# Minibinder substitutions against a ShKT domain-containing protein

Target, a ShKT domain-containing protein (possibly one domain of it) from unclassified Deltaproteobacteria: MLLGGSQKSAEQVVVSERSKIHGIAQSLGLSDGTAAMVSGATRHSCLETCQLKDDLCRSSDTICDIAKQHHDAEFSDTCLWASTLCTEAKDSCRRCEP

Starting design, an 83-residue minibinder: DEEEEKKELEKFKRKMRNKLLGSDSSDEEELKKFLEKLIKEFEEFLAEHPEFPEEAKEKMREEFFKMLERMKRFMKRLLKLQQ

Folding the sequences together gives this model.
């Protein structure tokens, strides 16, 4: 059922999902220590923050599923990177709640 | 000792991979400049650990640059696909 299961198709999906995660993480000010990503942060309502978290974590799950399917070391590294940001986004959404 | 050295290197390598994957490089020239920064951070890492034997530092250099070469090739492929 995975019609885009070739290595090249998987790379295209990983690139697209990484780009989405990068943009959301920058907007939320999430970064495992990179100052450049923090400088691009914008203000969001709590609803927006939690919606962005859902989008980011969905992209993270996609990358990690691809990493499992292809047993590729670089996809696995990307999954770990994305998972770290998903956790940070979840924390940001959680902090919005009273 | 040797297990502690390996743990410190793996921790540092993970930080560098995350920085590279989260980097905002738009072309190969920016990627090269970012990689040069990571190399400088690696030299600072070694300088912060004078207790590491020179033999261990040499092994760490081999592992770090092997990782960087793999990541550089991967990032170049990603940059091509972003166009």
């Amino acid at each position: 059922m995975l019609l885009g299961g070739s290595q090249k198709s998987a790379e295209q999906v990983v690139v697209s999902e990484r780009s989405k995660i990068h943009g959301i993480a920058q907007s939320l000010g999430l970064s495992d220590g990179t100052a450049a990503m923090v400088s691009g942060a914008t203000r969001h309502s709590c609803l927006e923050t939690c919606q962005l978290k859902d989008d980011l974590c969905r992209s993270s799950d996609t990358i990690c599923d691809i990493a499992k399917q292809h047993h590729d070391a670089e996809f696995s590294d990307t999954c770990l990177w994305a998972s770290t940001l998903c956790t940070e986004a979840k924390d940001s959404c959680r902090r919005c709640e009273p | 000792d040797e297990e502690e050295e390996k743990k410190e290197l793996e921790k540092f390598k993970r930080k560098m991979r995350n920085k590279l994957l989260g980097s905002d490089s738009s072309d190969e020239e920016e990627l090269k400049k970012f990689l040069e920064k990571l190399i400088k951070e690696f030299e600072e890492f070694l300088a912060e650990h004078p207790e590491f034997p020179e033999e261990a530092k040499e092994k760490m250099r081999e592992e770090f640059f092997k990782m960087l070469e793999r990541m550089k090739r991967f990032m170049k492929r990603l940059l091509k696909l972003q166009q």

The site is largely helical, running along target residues E11 to H22 and A73 to W81, with a loop at D32 to T34. Binder helix 1 and the loop after it meet target R18, H22, D77 and W81, while helix 3 lies against E11, V15, E74 and F75.

All structures and changes in binding come from computation, not experiment. Each variant is compared with the baseline, the best design up to that point.

## 1. D24->M

With D24->M, computed binding goes up. In the binder's loop, aspartate touches only target H22, whereas methionine also reaches S19, and binder L78 now meets target R18. A longer, uncharged side chain probably covers this surface better. The variant becomes the baseline.

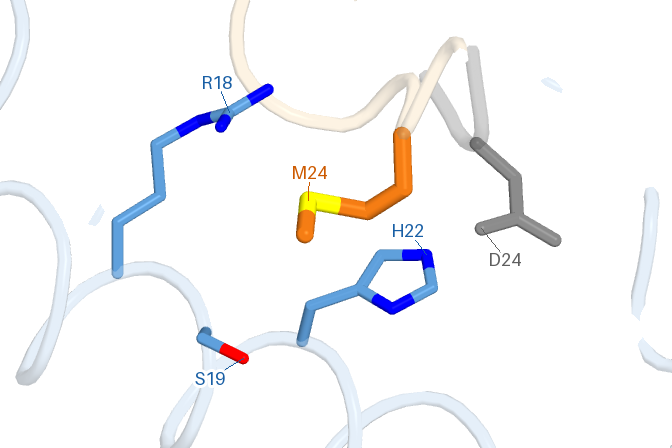
D24->M near target R18, S19 and H22, with the old side chain gray, the new one orange and target residues blue. Each close-up shows one of several predicted models, with close polar atoms joined by dashes; the description keeps to bonds found in a majority of the models.

## 2. G22->A

G22->A ranks far worse. This helix 1 position keeps its backbone hydrogen bond to target H22, and the added methyl touches M37. Crowding is possible, but the contacts do not explain so large a drop.

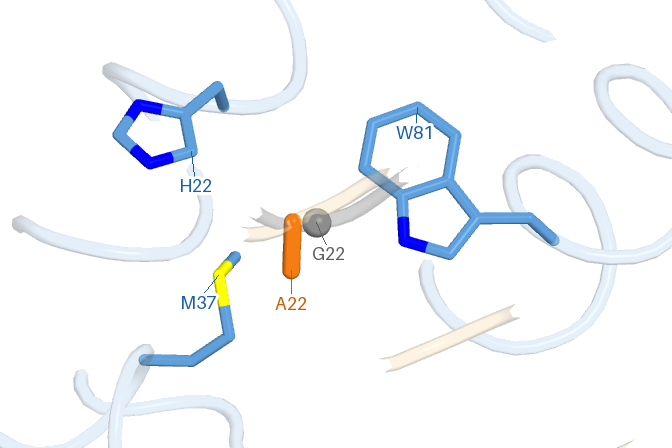
G22->A with target H22, M37 and W81.

## 3. F42->L

F42->L is predicted to be deleterious. Neither side chain at this helix 2 position keeps contact with the target, so the cost may lie in the binder's own packing.

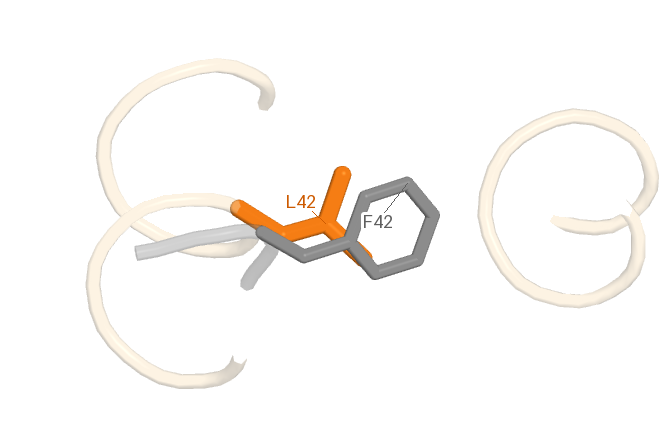
F42->L, with no target residue close enough to draw.

## 4. R14->Q/G22->A

Predicted affinity decreases sharply with R14->Q/G22->A, and the binder can no longer be placed reliably. In the baseline, R14 on helix 1 has no lasting target contact, while G22 hydrogen-bonds to target H22. G22->A is already costly alone here, so the glutamine's share is unknown.

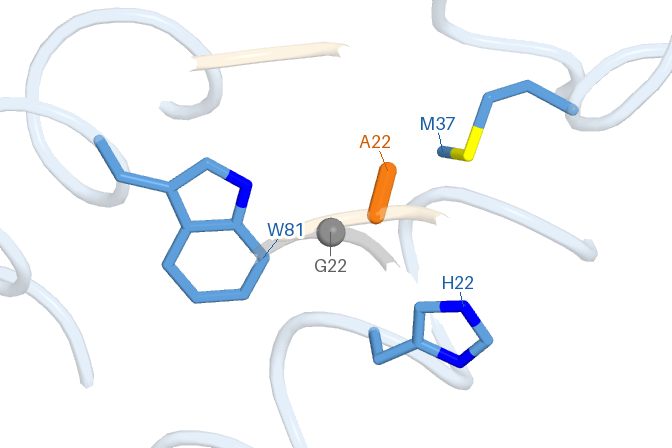
G22->A with target H22, M37 and W81.

## 5. N18->D/M24->W

N18->D/M24->W ranks far worse, leaving the binding geometry uncertain. The variant puts a charge where helix 1 rests on target W81, and a rigid ring where methionine lies across S19 and H22. Either could be responsible.

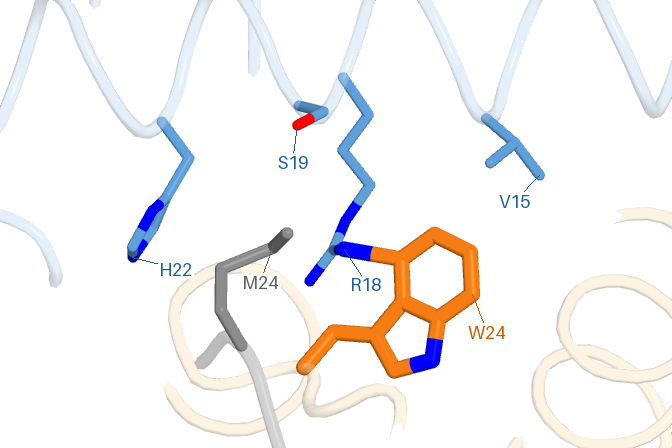
M24->W with target V15, R18, S19 and H22.

## 6. K11->A/M75->L

K11->A/M75->L is predicted to be beneficial. Position 11 on helix 1 stays off the interface, position 75 on helix 3 only grazes target R18 before and after, and binder L78 loses its contact with R18. These contacts do not account for the gain, though alanine and leucine may stabilize the helices. Both join the baseline.

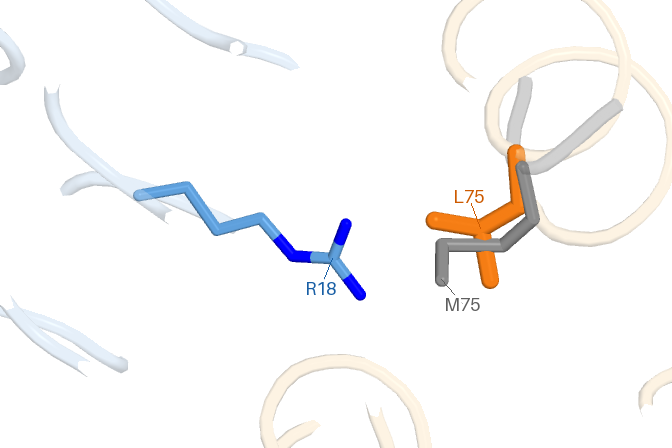
M75->L beside target R18.

## 7. R17->E/L81->I

Computed binding goes down steeply with R17->E/L81->I, and no dependable arrangement of the complex emerges. Binder R17 lies against target D77 and L80, where glutamate would face a like charge. Isoleucine reshapes the helix 3 contact with target E11, Q12 and V15. The two effects cannot be separated.

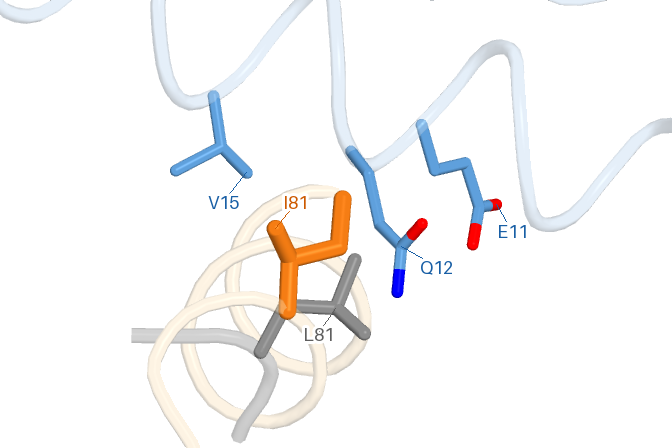
L81->I, overlaid on the earlier design's pose, with target E11, Q12 and V15.

## 8. R17->Q

R17->Q ranks far worse, again without a trustworthy placement. Glutamine removes the positive charge beside target D77 and shortens the side chain that reaches L80. This baseline appears to depend on something arginine supplies, whether charge or packing.

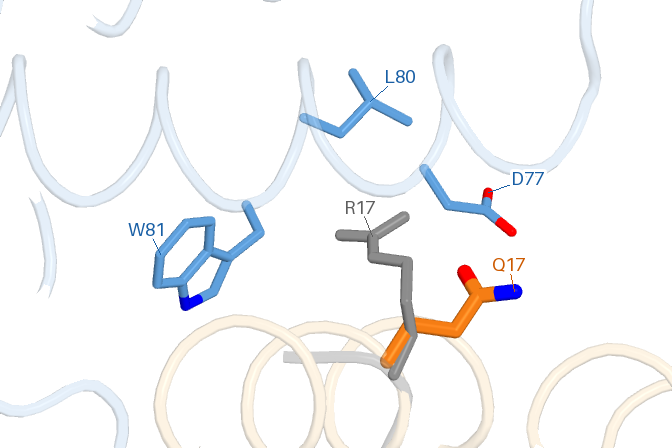
R17->Q, overlaid on the earlier design's pose, with target D77, L80 and W81.

## 9. M24->E

Predicted affinity decreases with M24->E. Glutamate stays against target H22 and hydrogen-bonds to it, as does the backbone of binder G22, but methionine's contacts with R18 and S19 disappear. As in variant 1, nonpolar coverage seems more useful here than an acidic group.

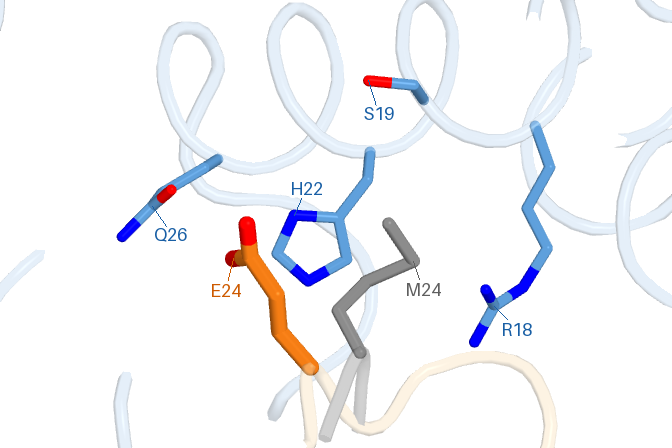
M24->E with target R18, S19, H22 and Q26.

## 10. R17->A/F74->W

R17->A/F74->W is predicted to be strongly deleterious. Alanine gives up the contacts with target D77 and L80. On helix 3, tryptophan stays against target E74 and F75 and adds a hydrogen bond to T78. Elsewhere, binder M24 loses target R18 and S19, and L81 loses Q12. The emptied position 17 is a plausible cause, but tryptophan is untested alone.

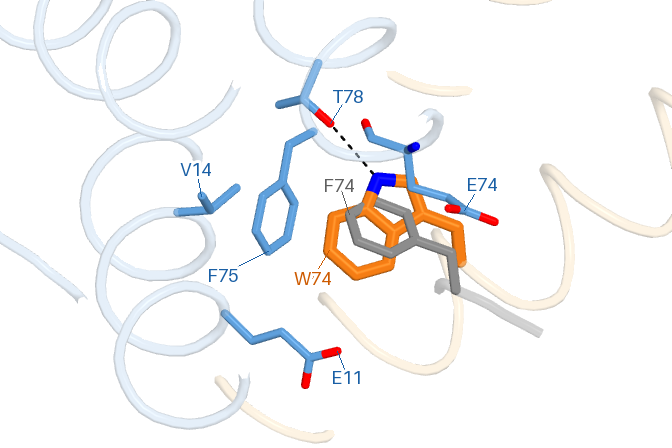
F74->W with target E11, E74, F75 and T78.

## 11. R17->V/S25->F

Computed binding goes up with R17->V/S25->F. Valine keeps contact with target D77, while binder R14 now forms a salt bridge with D77 and reaches L80. Binder L21 gains target T78, though M24 loses R18. Loop position 25 has no persistent target contact either way.

Arginine at 17 is therefore replaceable, perhaps because R14 takes over its role while valine preserves local packing. Neither substitution is tested alone, and both enter the baseline.

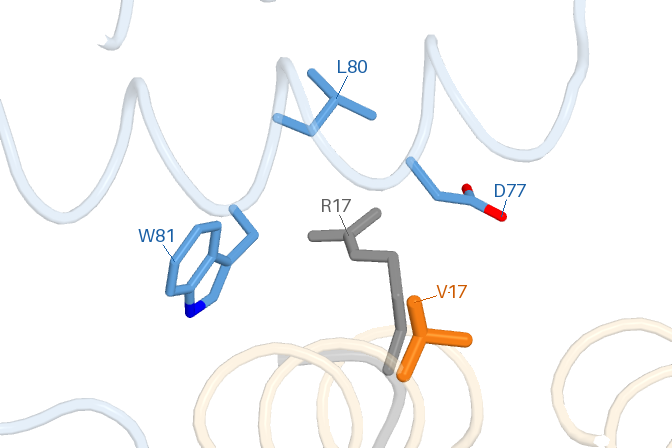
R17->V with target D77, L80 and W81.

## 12. E5->M

E5->M is predicted to be neutral. The position is early in helix 1, away from the target. Binder R70 loses its packing against target E74 and its salt bridge with D77, at no evident cost. The baseline stays.

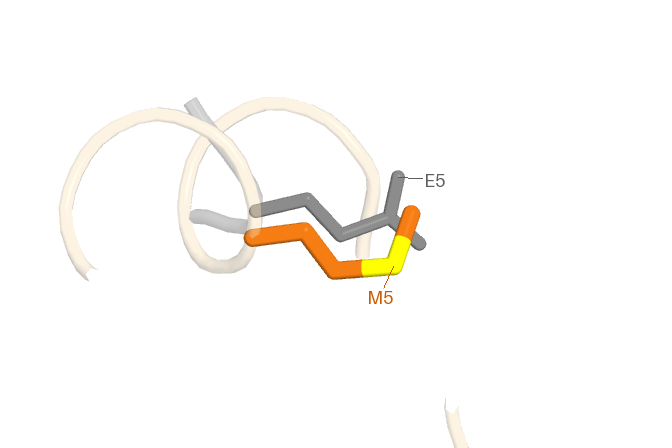
E5->M, with no target residue near enough to show.

## 13. G22->A

On the present baseline, G22->A ranks about the same. Glycine now only brushes target H22, D32, T34 and W81. Alanine makes the backbone hydrogen bond to H22 and touches M37, just as in variant 2. The different outcome suggests that tolerance depends on the surrounding binder sequence. Glycine is retained.

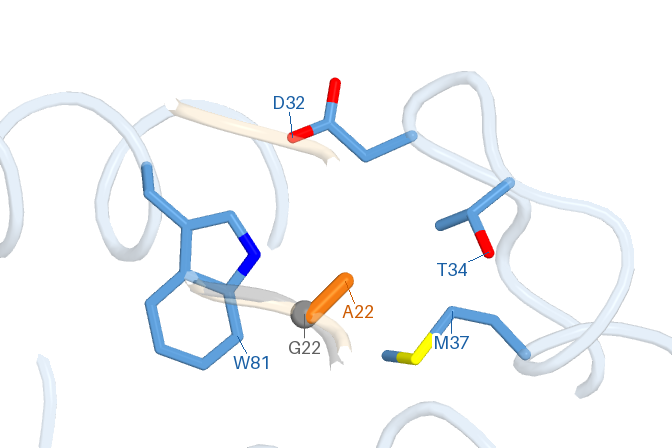
G22->A with target D32, T34, M37 and W81.

## 14. Q82->E

Q82->E leaves computed binding essentially unchanged and is not adopted. At the end of helix 3, glutamate still touches target V15 and adds a salt bridge with R18. Such a peripheral ion pair may barely repay the cost of displacing water.

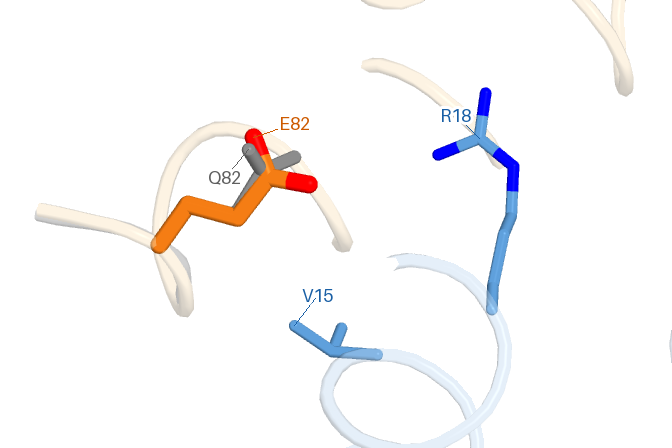
Q82->E with target V15 and R18.

## 15. G22->S/M24->E

G22->S/M24->E ranks far worse. Serine replaces glycine's light contacts with hydrogen bonds to target D32 and W81 and packing against M37. Glutamate hydrogen-bonds to H22 but leaves S19. M24->E is unfavorable alone in variant 9 and probably contributes, while serine's share is unresolved.

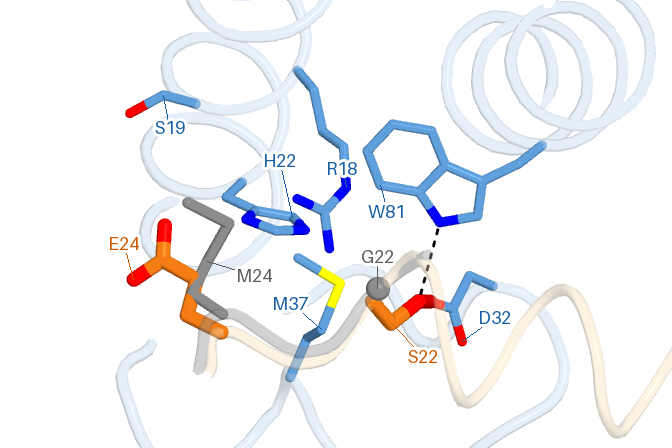
G22->S/M24->E with target S19, H22, D32, M37 and W81.

## 16. K32->E/Q82->E

Predicted affinity holds steady with K32->E/Q82->E. The charge reversal on helix 2 is off the interface. Binder E82 again pairs with target R18 and touches V15, while M24 loses S19. The salt bridge once more brings no net gain, and the baseline stands.

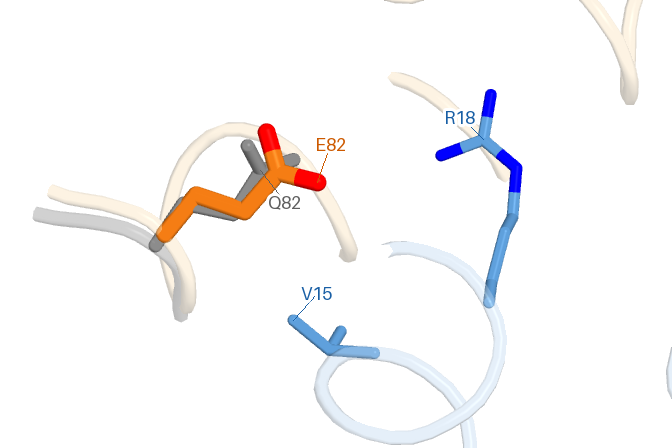
Q82->E beside target V15 and R18.

## 17. N18->Q/Q82->F

N18->Q/Q82->F ranks worse. Position 18 still rests on target W81, and position 82 on V15. The larger side chains find no new partners, but the contacts do not reveal which one is costly or why.

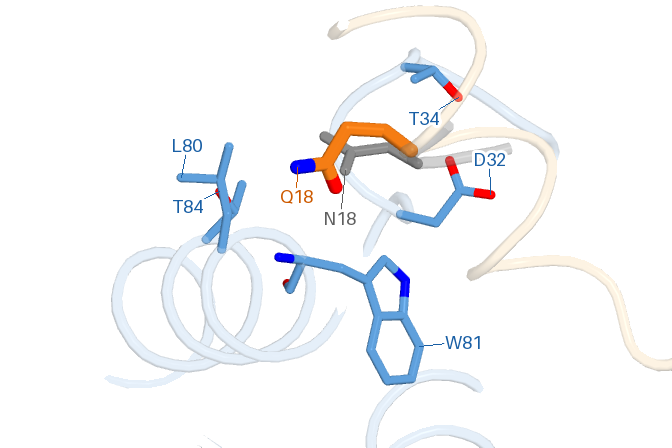
N18->Q with target D32, T34, L80 and W81.

## 18. K19->V/R70->E

Computed binding goes down with K19->V/R70->E. On helix 1, position 19 shifts its contact from target G33 to T34. On helix 3, arginine's salt bridges with E74 and D77 give way to a glutamate close to E74. Repulsion is a likely contributor, although valine may also matter.

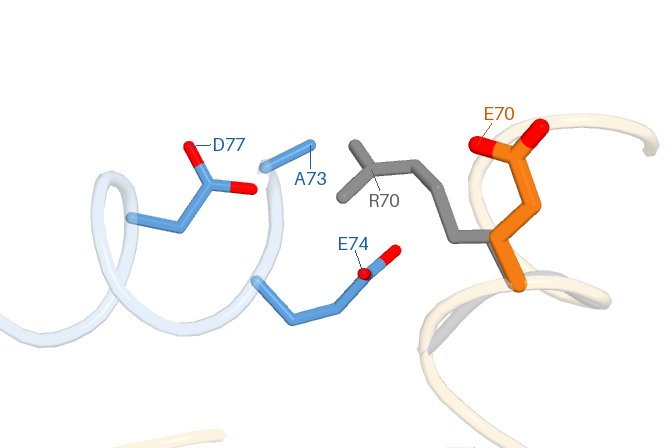
R70->E with target A73, E74 and D77.

## The resulting design

Variant 11 is the best overall and ranks far better than the start, with a confidently predicted interface. It carries K11->A/R17->V/D24->M/S25->F/M75->L.

Final sequence: DEEEEKKELEAFKRKMVNKLLGSMFSDEEELKKFLEKLIKEFEEFLAEHPEFPEEAKEKMREEFFKMLERMKRFLKRLLKLQQ

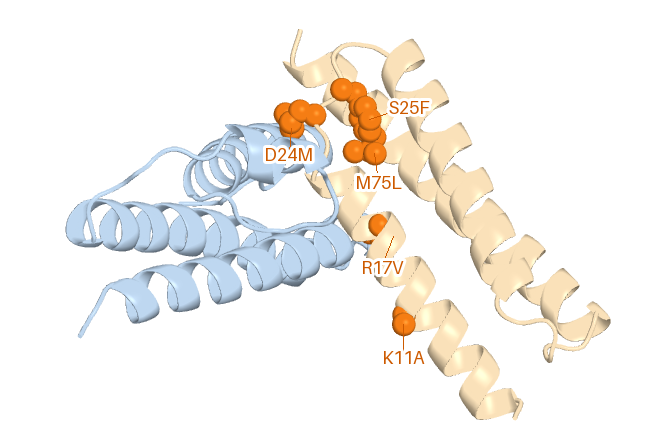
The whole final complex, with the target pale blue, the binder pale orange and side chains that differ from the start as orange spheres.

## What this target wants

The predictions favor positive charge facing the target's acidic residues: binder R14 at D77, R70 at E74 and D77, and R77 at E11. Variants placing glutamate at binder position 17 or 70 rank lower, though each includes a second substitution.

Much of the remaining modelled interface is nonpolar packing. Binder L21 covers target D77, T78 and W81, F74 meets E74 and F75, and L78 and L81 lie against V15. Binder L21 and S23 also make backbone hydrogen bonds to target R18. None of these positions is varied alone.

The clearest preference is at binder position 24, where flexible methionine across target S19 and H22 outranks both acidic residues. Position 17 favors arginine over glutamine, or valine when accompanied by F25, with R14 engaging D77. Glycine is the safest choice at 22, since alanine ranges from neutral to very costly. The predictions also favor keeping N18 against target W81, and F42 away from the interface.

Extra polar contacts are a poor guide on their own: new hydrogen bonds from positions 22, 24 and 74 and the salt bridge from 82 come with no increase in predicted affinity.